Designing a Minibinder for a YCII-Related Domain-Containing Protein from Actinomycetes

Target sequence: MEAMFAHMNALNNDLTSAGEWVEGRGLGGPSLVKTVRAASDGQRQVTDGPAQAGRILAGYWVVDVDSEERALEIAARASACPGPGGKPGTDPVEVHRIPEEPKQA

Starting binder sequence: PRRRGGSKYRLAIPVSASDPPMIFFMREFFRLNHRFQRPGNQPLTPADQAEMKRILRERFDRFLEELRRAQ

Here is the predicted structure of the unmutated complex.
Amino acid sequence: MEAMFAHMNALNNDLTSAGEWVEGRGLGGPSLVKTVRAASDGQRQVTDGPAQAGRILAGYWVVDVDSEERALEIAARASACPGPGGKPGTDPVEVHRIPEEPKQA
Amino acid sequence: PRRRGGSKYRLAIPVSASDPPMIFFMREFFRLNHRFQRPGNQPLTPADQAEMKRILRERFDRFLEELRRAQ
Repeated sequence: MEAMFAHMNALNNDLTSAGEWVEGRGLGGPSLVKTVRAASDGQRQVTDGPAQAGRILAGYWVVDVDSEERALEIAARASACPGPGGKPGTDPVEVHRIPEEPKQA
Repeated sequence: PRRRGGSKYRLAIPVSASDPPMIFFMREFFRLNHRFQRPGNQPLTPADQAEMKRILRERFDRFLEELRRAQ
């Protein structure tokens, strides 16, 4: 746990110090996730777990950065978080650009 | 107070569904970070970081004990 905390805490501090941190949230584990689909009869179909097996969104940041390269660099650092046994991480991190709405007259 | 021109990205933090300790850690780290968030997105103080770590260690150790007992 120590290595995991130190890694994520250092990353978080770097983001906040650089003014790049916007928000972050922790989400529930697999037992707290439900997937919902509309049914043709107006009912809903609810299944436990994520829509795609093998993937759980545990948390996320929203970052404000000057380039996509910087966003990819941050994501790589998050991916490298050591596991509980202290082994280097390689979990994928999805990077989703959030387009700004233009200010048009 | 000059940081305006960047682009926003959502970074979805990695988890494998087959790694419950990693899922639990990431969830709890981000939940605690939100709880300890300071106005203006300022960095956490050393005292806040220490308290956050203490709480997370307690939660993580309890989670691991519960996981072991379920086996």

All structures and binding effects here are computational predictions, not experimental measurements.

Mutant 1. Binder strand residue A12 makes a backbone hydrogen bond with target E94. Is predicted binding worse or better with A to L at position 12? Result: Worse. Leucine keeps that bond and reaches target L57 and H96, but binder K8 loses its salt bridge to target D64. The extra bulk may disturb how the strand sits.

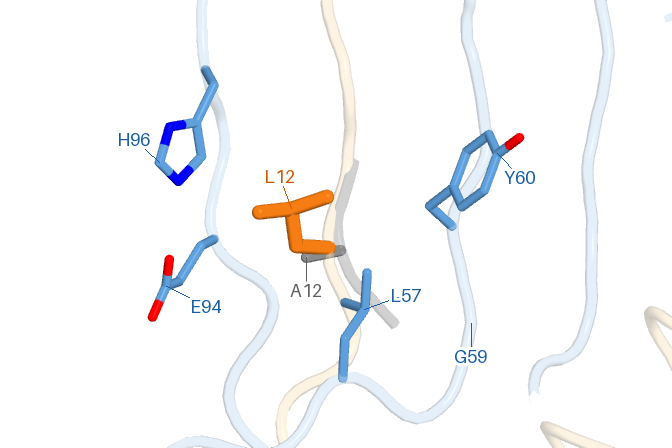
A to L at position 12 near target L57, E94 and H96, with old side chains gray, new ones orange and target residues blue. Dashes in these pictures mark polar contacts in a single prediction; a bond that most other predictions lack is treated as absent in the text.

Mutant 2. Binder loop residue Q37 rests against target W21. What binding outcome is expected from Q to R at position 37? Result: Likely improved, and this becomes the parent sequence. Arginine also rests against W21. Its positive charge may suit the aromatic ring, though the contacts alone do not explain the gain.

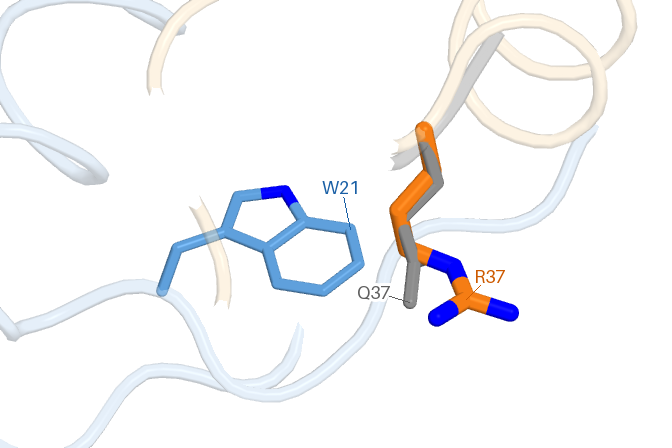
Q to R at position 37 beside target W21.

Mutant 3. Binder strand residue L11 contacts target W61, V63, I74 and V95, while F25 and F29 in the first helix cover target F5 and M8, and loop residue N41 touches target W21. Do L to M at position 11, F to A at 25, F to Q at 29 and N to Q at 41 make a weaker or stronger partner? Result: Weaker, the prediction suggests. Methionine fits much as leucine did, but A25 and Q29 no longer reach F5, and Q41 leaves W21. Lost aromatic packing is a plausible cause, though no edit is isolated.

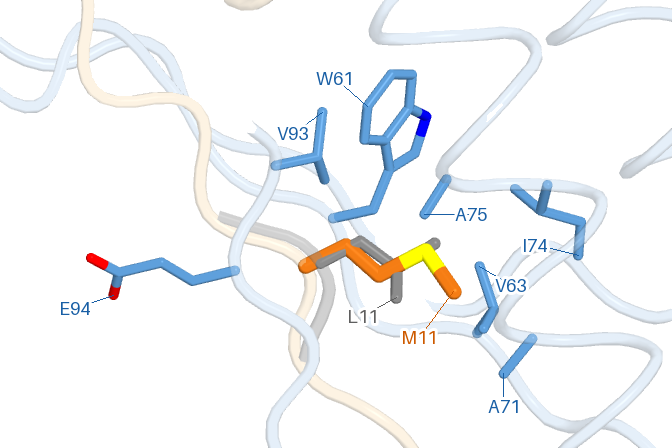
L to M at position 11 among target W61, V63, A71, I74 and A75.

Mutant 4. In the binder's second helix, K53 forms a salt bridge with target E2 and touches target F5. Does K to A at position 53 bring stronger binding? Result: No; predicted binding roughly matches the parent sequence, which stays. Alanine still touches F5, so the lost salt bridge seems dispensable.

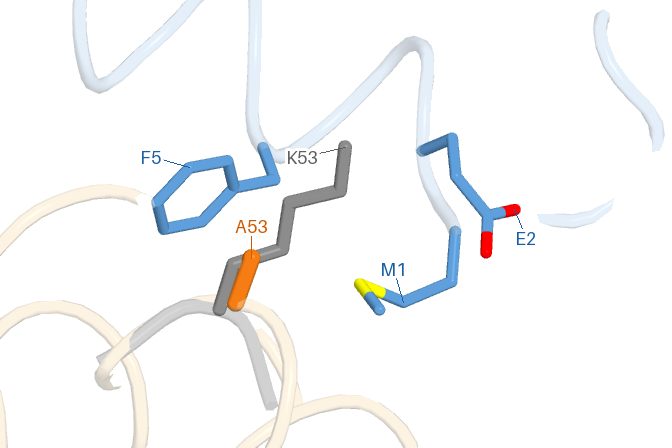
K to A at position 53 near target E2 and F5.

Mutant 5. Binder strand residue P14 contacts target R55 and E94, while binder A17, P21 and P43 touch target G54, P84 and T16, respectively. Are P to V at position 14, A to L at 17 and P to I at both 21 and 43 favourable together? Result: Neutral in the prediction, so none is kept. The pose shifts, with V14 bonding to the backbone of target E94 and L17 to that of target I56. The new pairings may simply offset those lost.

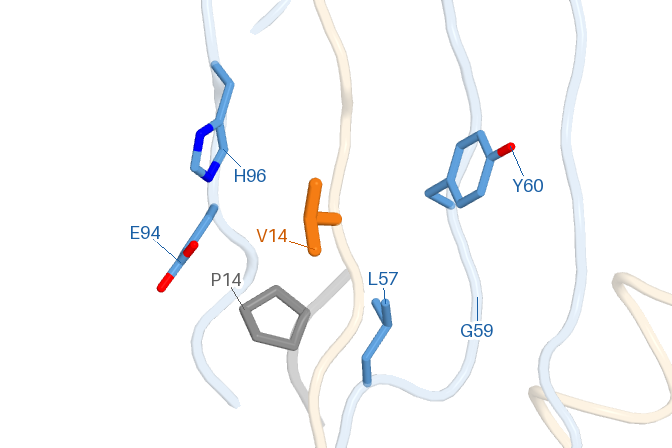
P to V at position 14 near target E94 and H96, with the old binder laid onto the new pose.

Mutant 6. Binder strand residue A17 touches target G54 and bonds to its backbone. In which direction does A to R at position 17 push binding? Result: Predicted binding stays about level, and alanine remains. Arginine keeps the bond and also touches target I56, suggesting room for a long side chain but little reward.

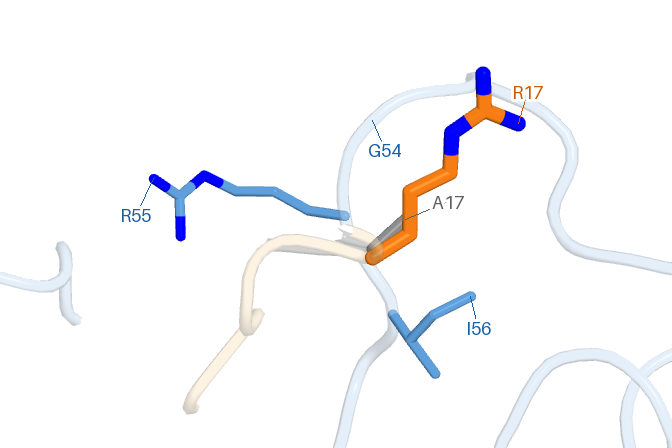
A to R at position 17 beside target G54, R55 and I56.

Mutant 7. R3, in the binder's opening loop, forms salt bridges with target D64 and D66. Is binding worse or better with R to H at position 3? Result: Neither, by prediction, and the parent sequence stands. Histidine merely touches D64. Charge pairs on a probably flexible tail may contribute little.

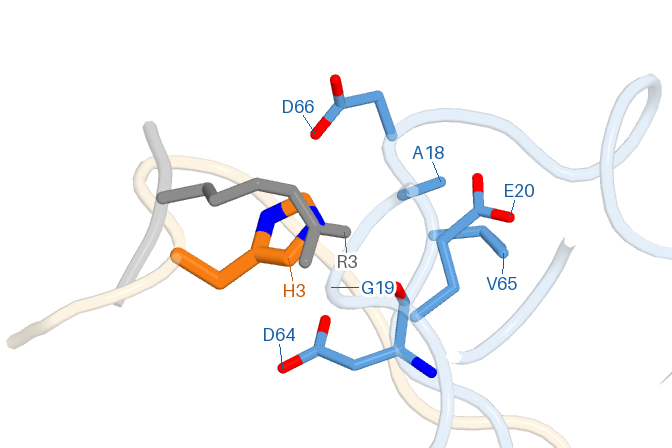
R to H at position 3 near target D64 and D66.

Mutant 8. Binder R4 grazes target D66, L11 sits against target W61 and V63, and F29 and second-helix L56 cover target F5. What is expected from R to Y at position 4, L to R at 11, F to P at 29 and L to Y at 56? Result: Binding is likely much impaired. No reliable pose emerges, so the contacts are unknown. Burying a charge and putting proline in a helix are both plausible liabilities.

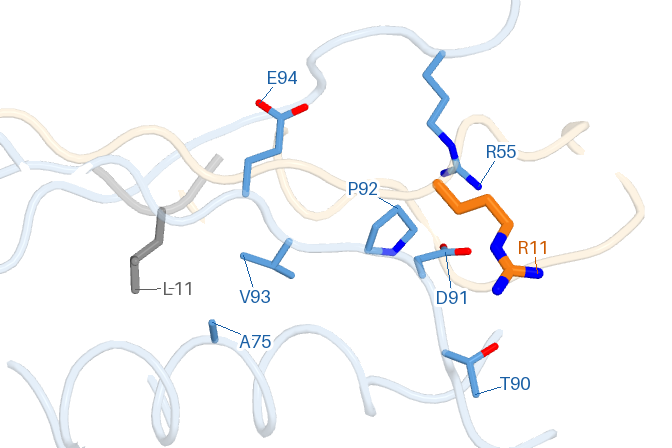
L to R at position 11 near target A75, V93 and E94, with the mutant laid onto the parent sequence's pose.

Mutant 9. Binder K8 forms salt bridges with target D64 and E100, strand residue R10 contacts target Y60 and H96, L11 contacts target W61, and R37 touches target W21. Do K to R at position 8, R to I at 10, L to V at 11 and R to K at 37 make a weaker or stronger partner? Result: Apparently neither in the model, and none is kept. R8 lacks the salt bridges, but I10 and V11 hold their backbone bonds and K37 stays on W21. Preserved strand pairing may explain the tolerance.

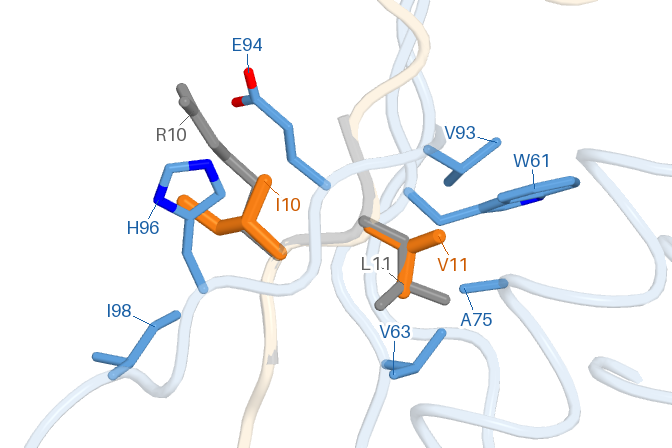
L to V at position 11 and R to I at 10 near target W61, A75, H96 and I98.

Mutant 10. Binder strand residue I13 bonds to the backbone of target A58 and G59. Does I to S at position 13 bring stronger binding? Result: No, predicted binding weakens. Serine keeps both bonds, so they do not explain the loss. Isoleucine's greater hydrophobicity and preference for strands may matter.

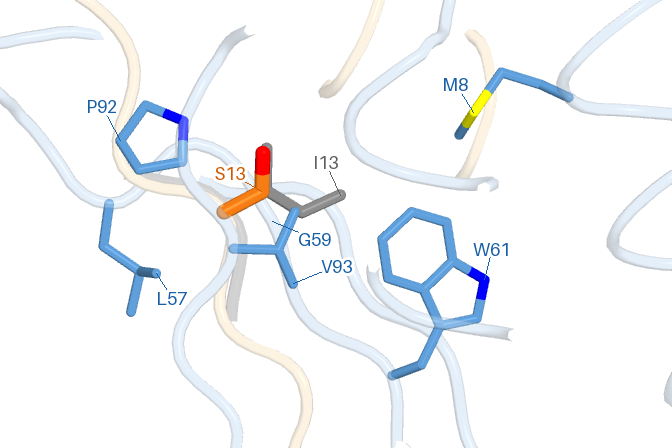
I to S at position 13 near target G59 and W61.

Mutant 11. Binder S7 and A12 bond to the backbone of target V65 and E94, respectively. First-helix F30 spans target M8, G24 to G26 and G59 to W61, and L56 touches target M1 and F5. Are S to Y at position 7, A to M at 12, F to L at 30 and L to Y at 56 favourable together? Result: No, strongly unfavourable by prediction. L30 loses M8, G24 and Y60, and Y56 loses M1. Poorer hydrophobic packing may contribute, as may bulk at position 12, echoing mutant 1.

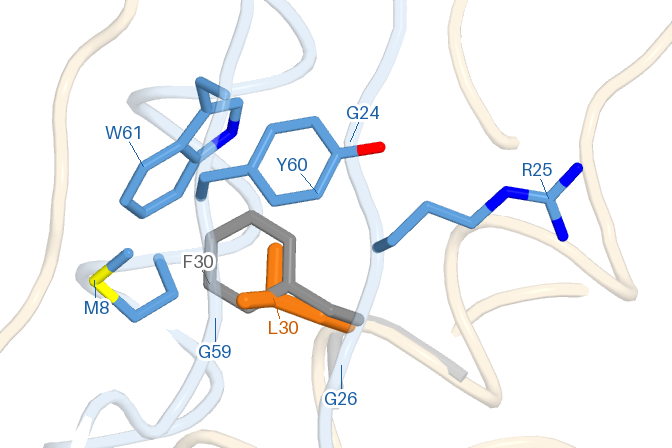
F to L at position 30 among target M8, R25, Y60 and W61.

Mutant 12. Binder P14 contacts target R55 and E94, and first-helix R27 lies along target G26 to G28. In the binder's second helix, E58 has no lasting target contact and F60 touches target M1. In which direction do P to G at position 14, R to S at 27, E to R at 58 and F to Y at 60 push binding? Result: Upward in the prediction, and all four enter the parent sequence. G14 bonds to the backbone of target E94, S27 to that of target L27, and Y60 stays on M1. The binder strand slides by two residues, so Y9 now pairs with target V65, L11 with V63 and I13 with W61. Removing proline frees a backbone NH and may permit this, but mutant 5 also removed it without a gain, so no single edit earns the credit.

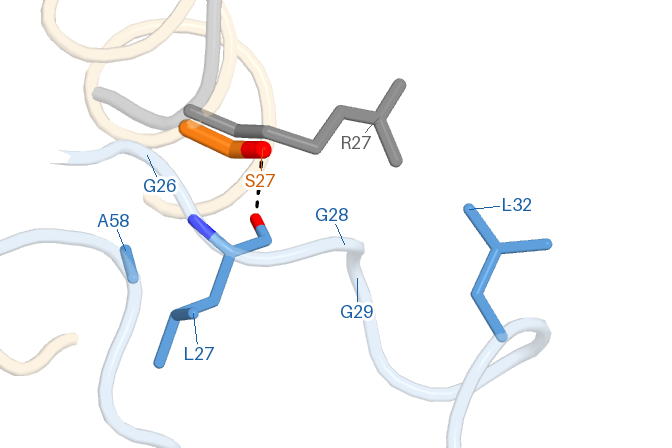
R to S at position 27 near target G26, L27 and G28.

Mutant 13. Binder L11 now contacts target V63, A71 and V95 to R97. Binder K8, strand residue S16 and loop residue D19 only brush the target. Is binding worse or better with K to R at position 8, L to E at 11, S to T at 16 and D to Q at 19? Result: Predicted to be about unchanged, so the parent sequence stays. E11 forms a salt bridge with target R97, and T16 hydrogen-bonds to target R55 and P92. These may compensate for placing a charge beside hydrophobic residues.

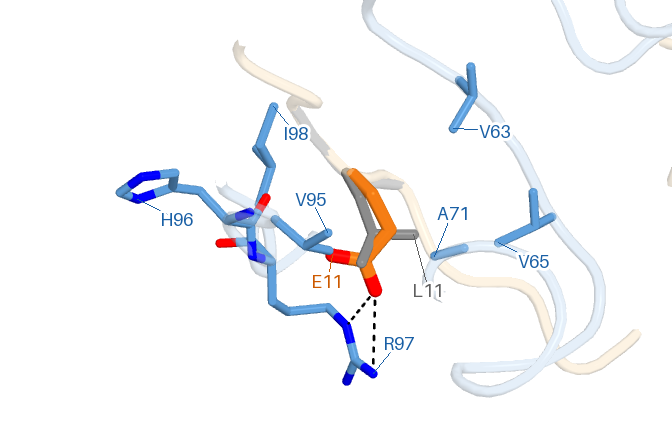
L to E at position 11 near target A71, V95 and R97.

Mutant 14. Binder strand residue Y9 pairs with target V65 and touches target D66, S67 and R97. What is expected from Y to F at position 9? Result: Binding is likely comparable, and tyrosine remains. Phenylalanine makes the same contacts, so the hydroxyl seems unnecessary.

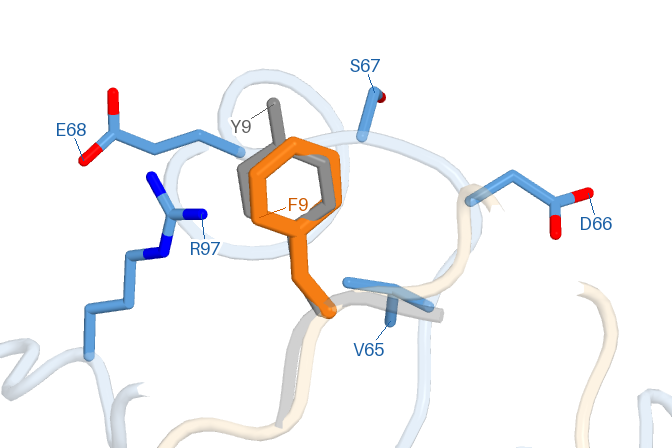
Y to F at position 9 near target D66, S67 and R97.

Mutant 15. First-helix H34 of the binder lies against target R25. Does H to K at position 34 make a weaker or stronger partner? Result: Neither, the model suggests, and histidine stays. Lysine gains a salt bridge with target E23 but sits near the positive R25, so attraction and repulsion may cancel.

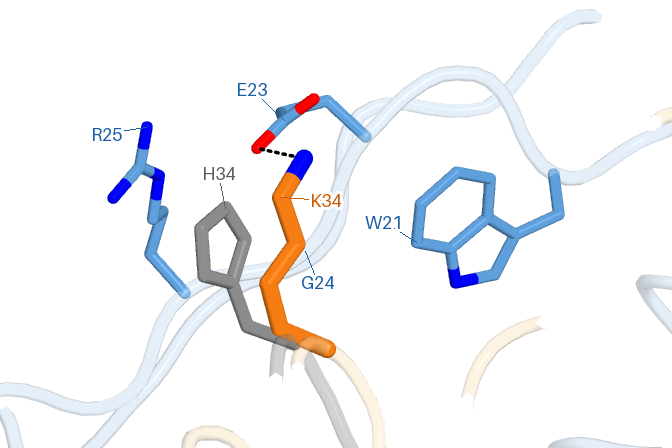
H to K at position 34 near target E23 and R25.

Mutant 16. Binder K53 still contacts target E2 and F5. Does K to R at position 53 bring stronger binding? Result: No; predicted binding is similar, and lysine stays. Arginine keeps both contacts. Taken with mutant 4, this suggests a tolerant position.

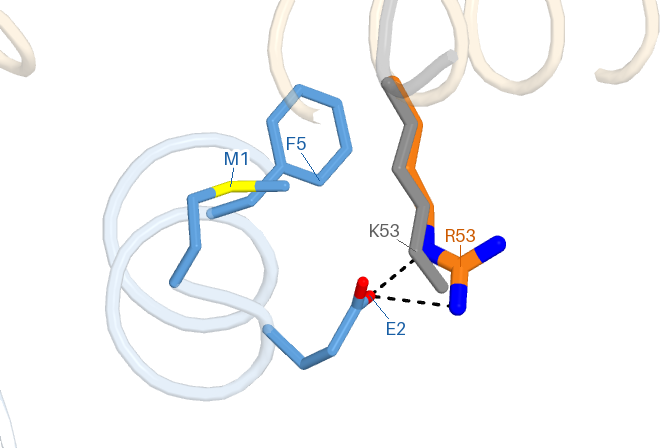
K to R at position 53 near target E2 and F5.

Mutant 17. Binder R10 now forms a salt bridge with target D64 and touches target V22, V62 and I98. First-helix M22 touches target M4, its neighbour I23 touches target P30 and I56, and second-helix Q49 hydrogen-bonds to target N9. Are R to I at position 10, M to G at 22, I to M at 23 and Q to L at 49 favourable together? Result: No, predicted binding falls sharply. The salt bridge and N9 bond disappear, G22 hardly reaches M4, M23 leaves P30, and the strand slips back toward its earlier pairing. Any of these could contribute, and glycine may also destabilise the helix.

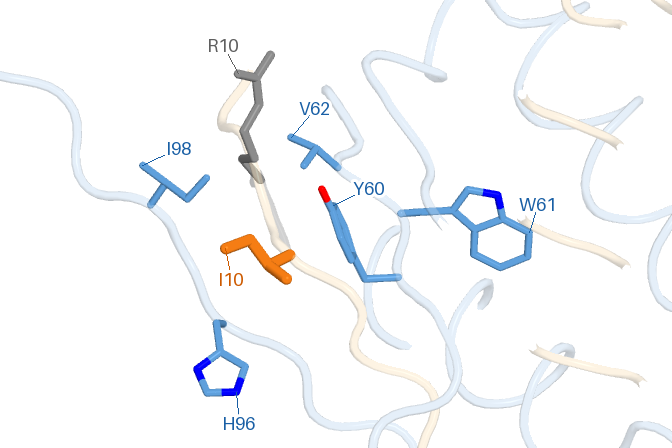
R to I at position 10 near target H96 and I98, with the old binder laid onto the new pose.

The best design overall is mutant 12, which also carries R37 from mutant 2. It is predicted to bind far better than the start, with a confidently modelled interface.

Final binder sequence: PRRRGGSKYRLAIGVSASDPPMIFFMSEFFRLNHRFRRPGNQPLTPADQAEMKRILRRRYDRFLEELRRAQ

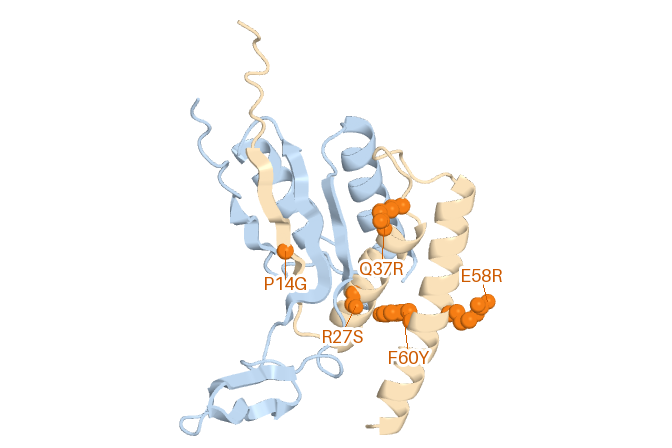
The final complex, with the target pale blue, the binder pale orange and side chains that differ from the start as orange spheres.

Against this target, the predictions favor a binder strand, positions 9 to 17, that pairs with target backbone along I56 to V65 and E94 to I98. In the final pairing, position 9 accepts either aromatic ring tried, R10 meets target D64, hydrophobic I13 sits against target W61, and glycine replaces proline at 14. They also favor large hydrophobic side chains at binder positions 22, 25, 29, 30 and 56, covering target M1, M4, F5, M8 and W61, although these were edited only in groups. Arginine is preferred over glutamine at binder position 37, beside target W21, while positions 3, 34 and 53 appear forgiving.

The predictions argue against leucine at binder position 12 and serine at 13, both tested in the earlier strand pairing. Less directly, they discourage shrinking the helix phenylalanines, putting proline or glycine in the first helix, and using tyrosine at 56.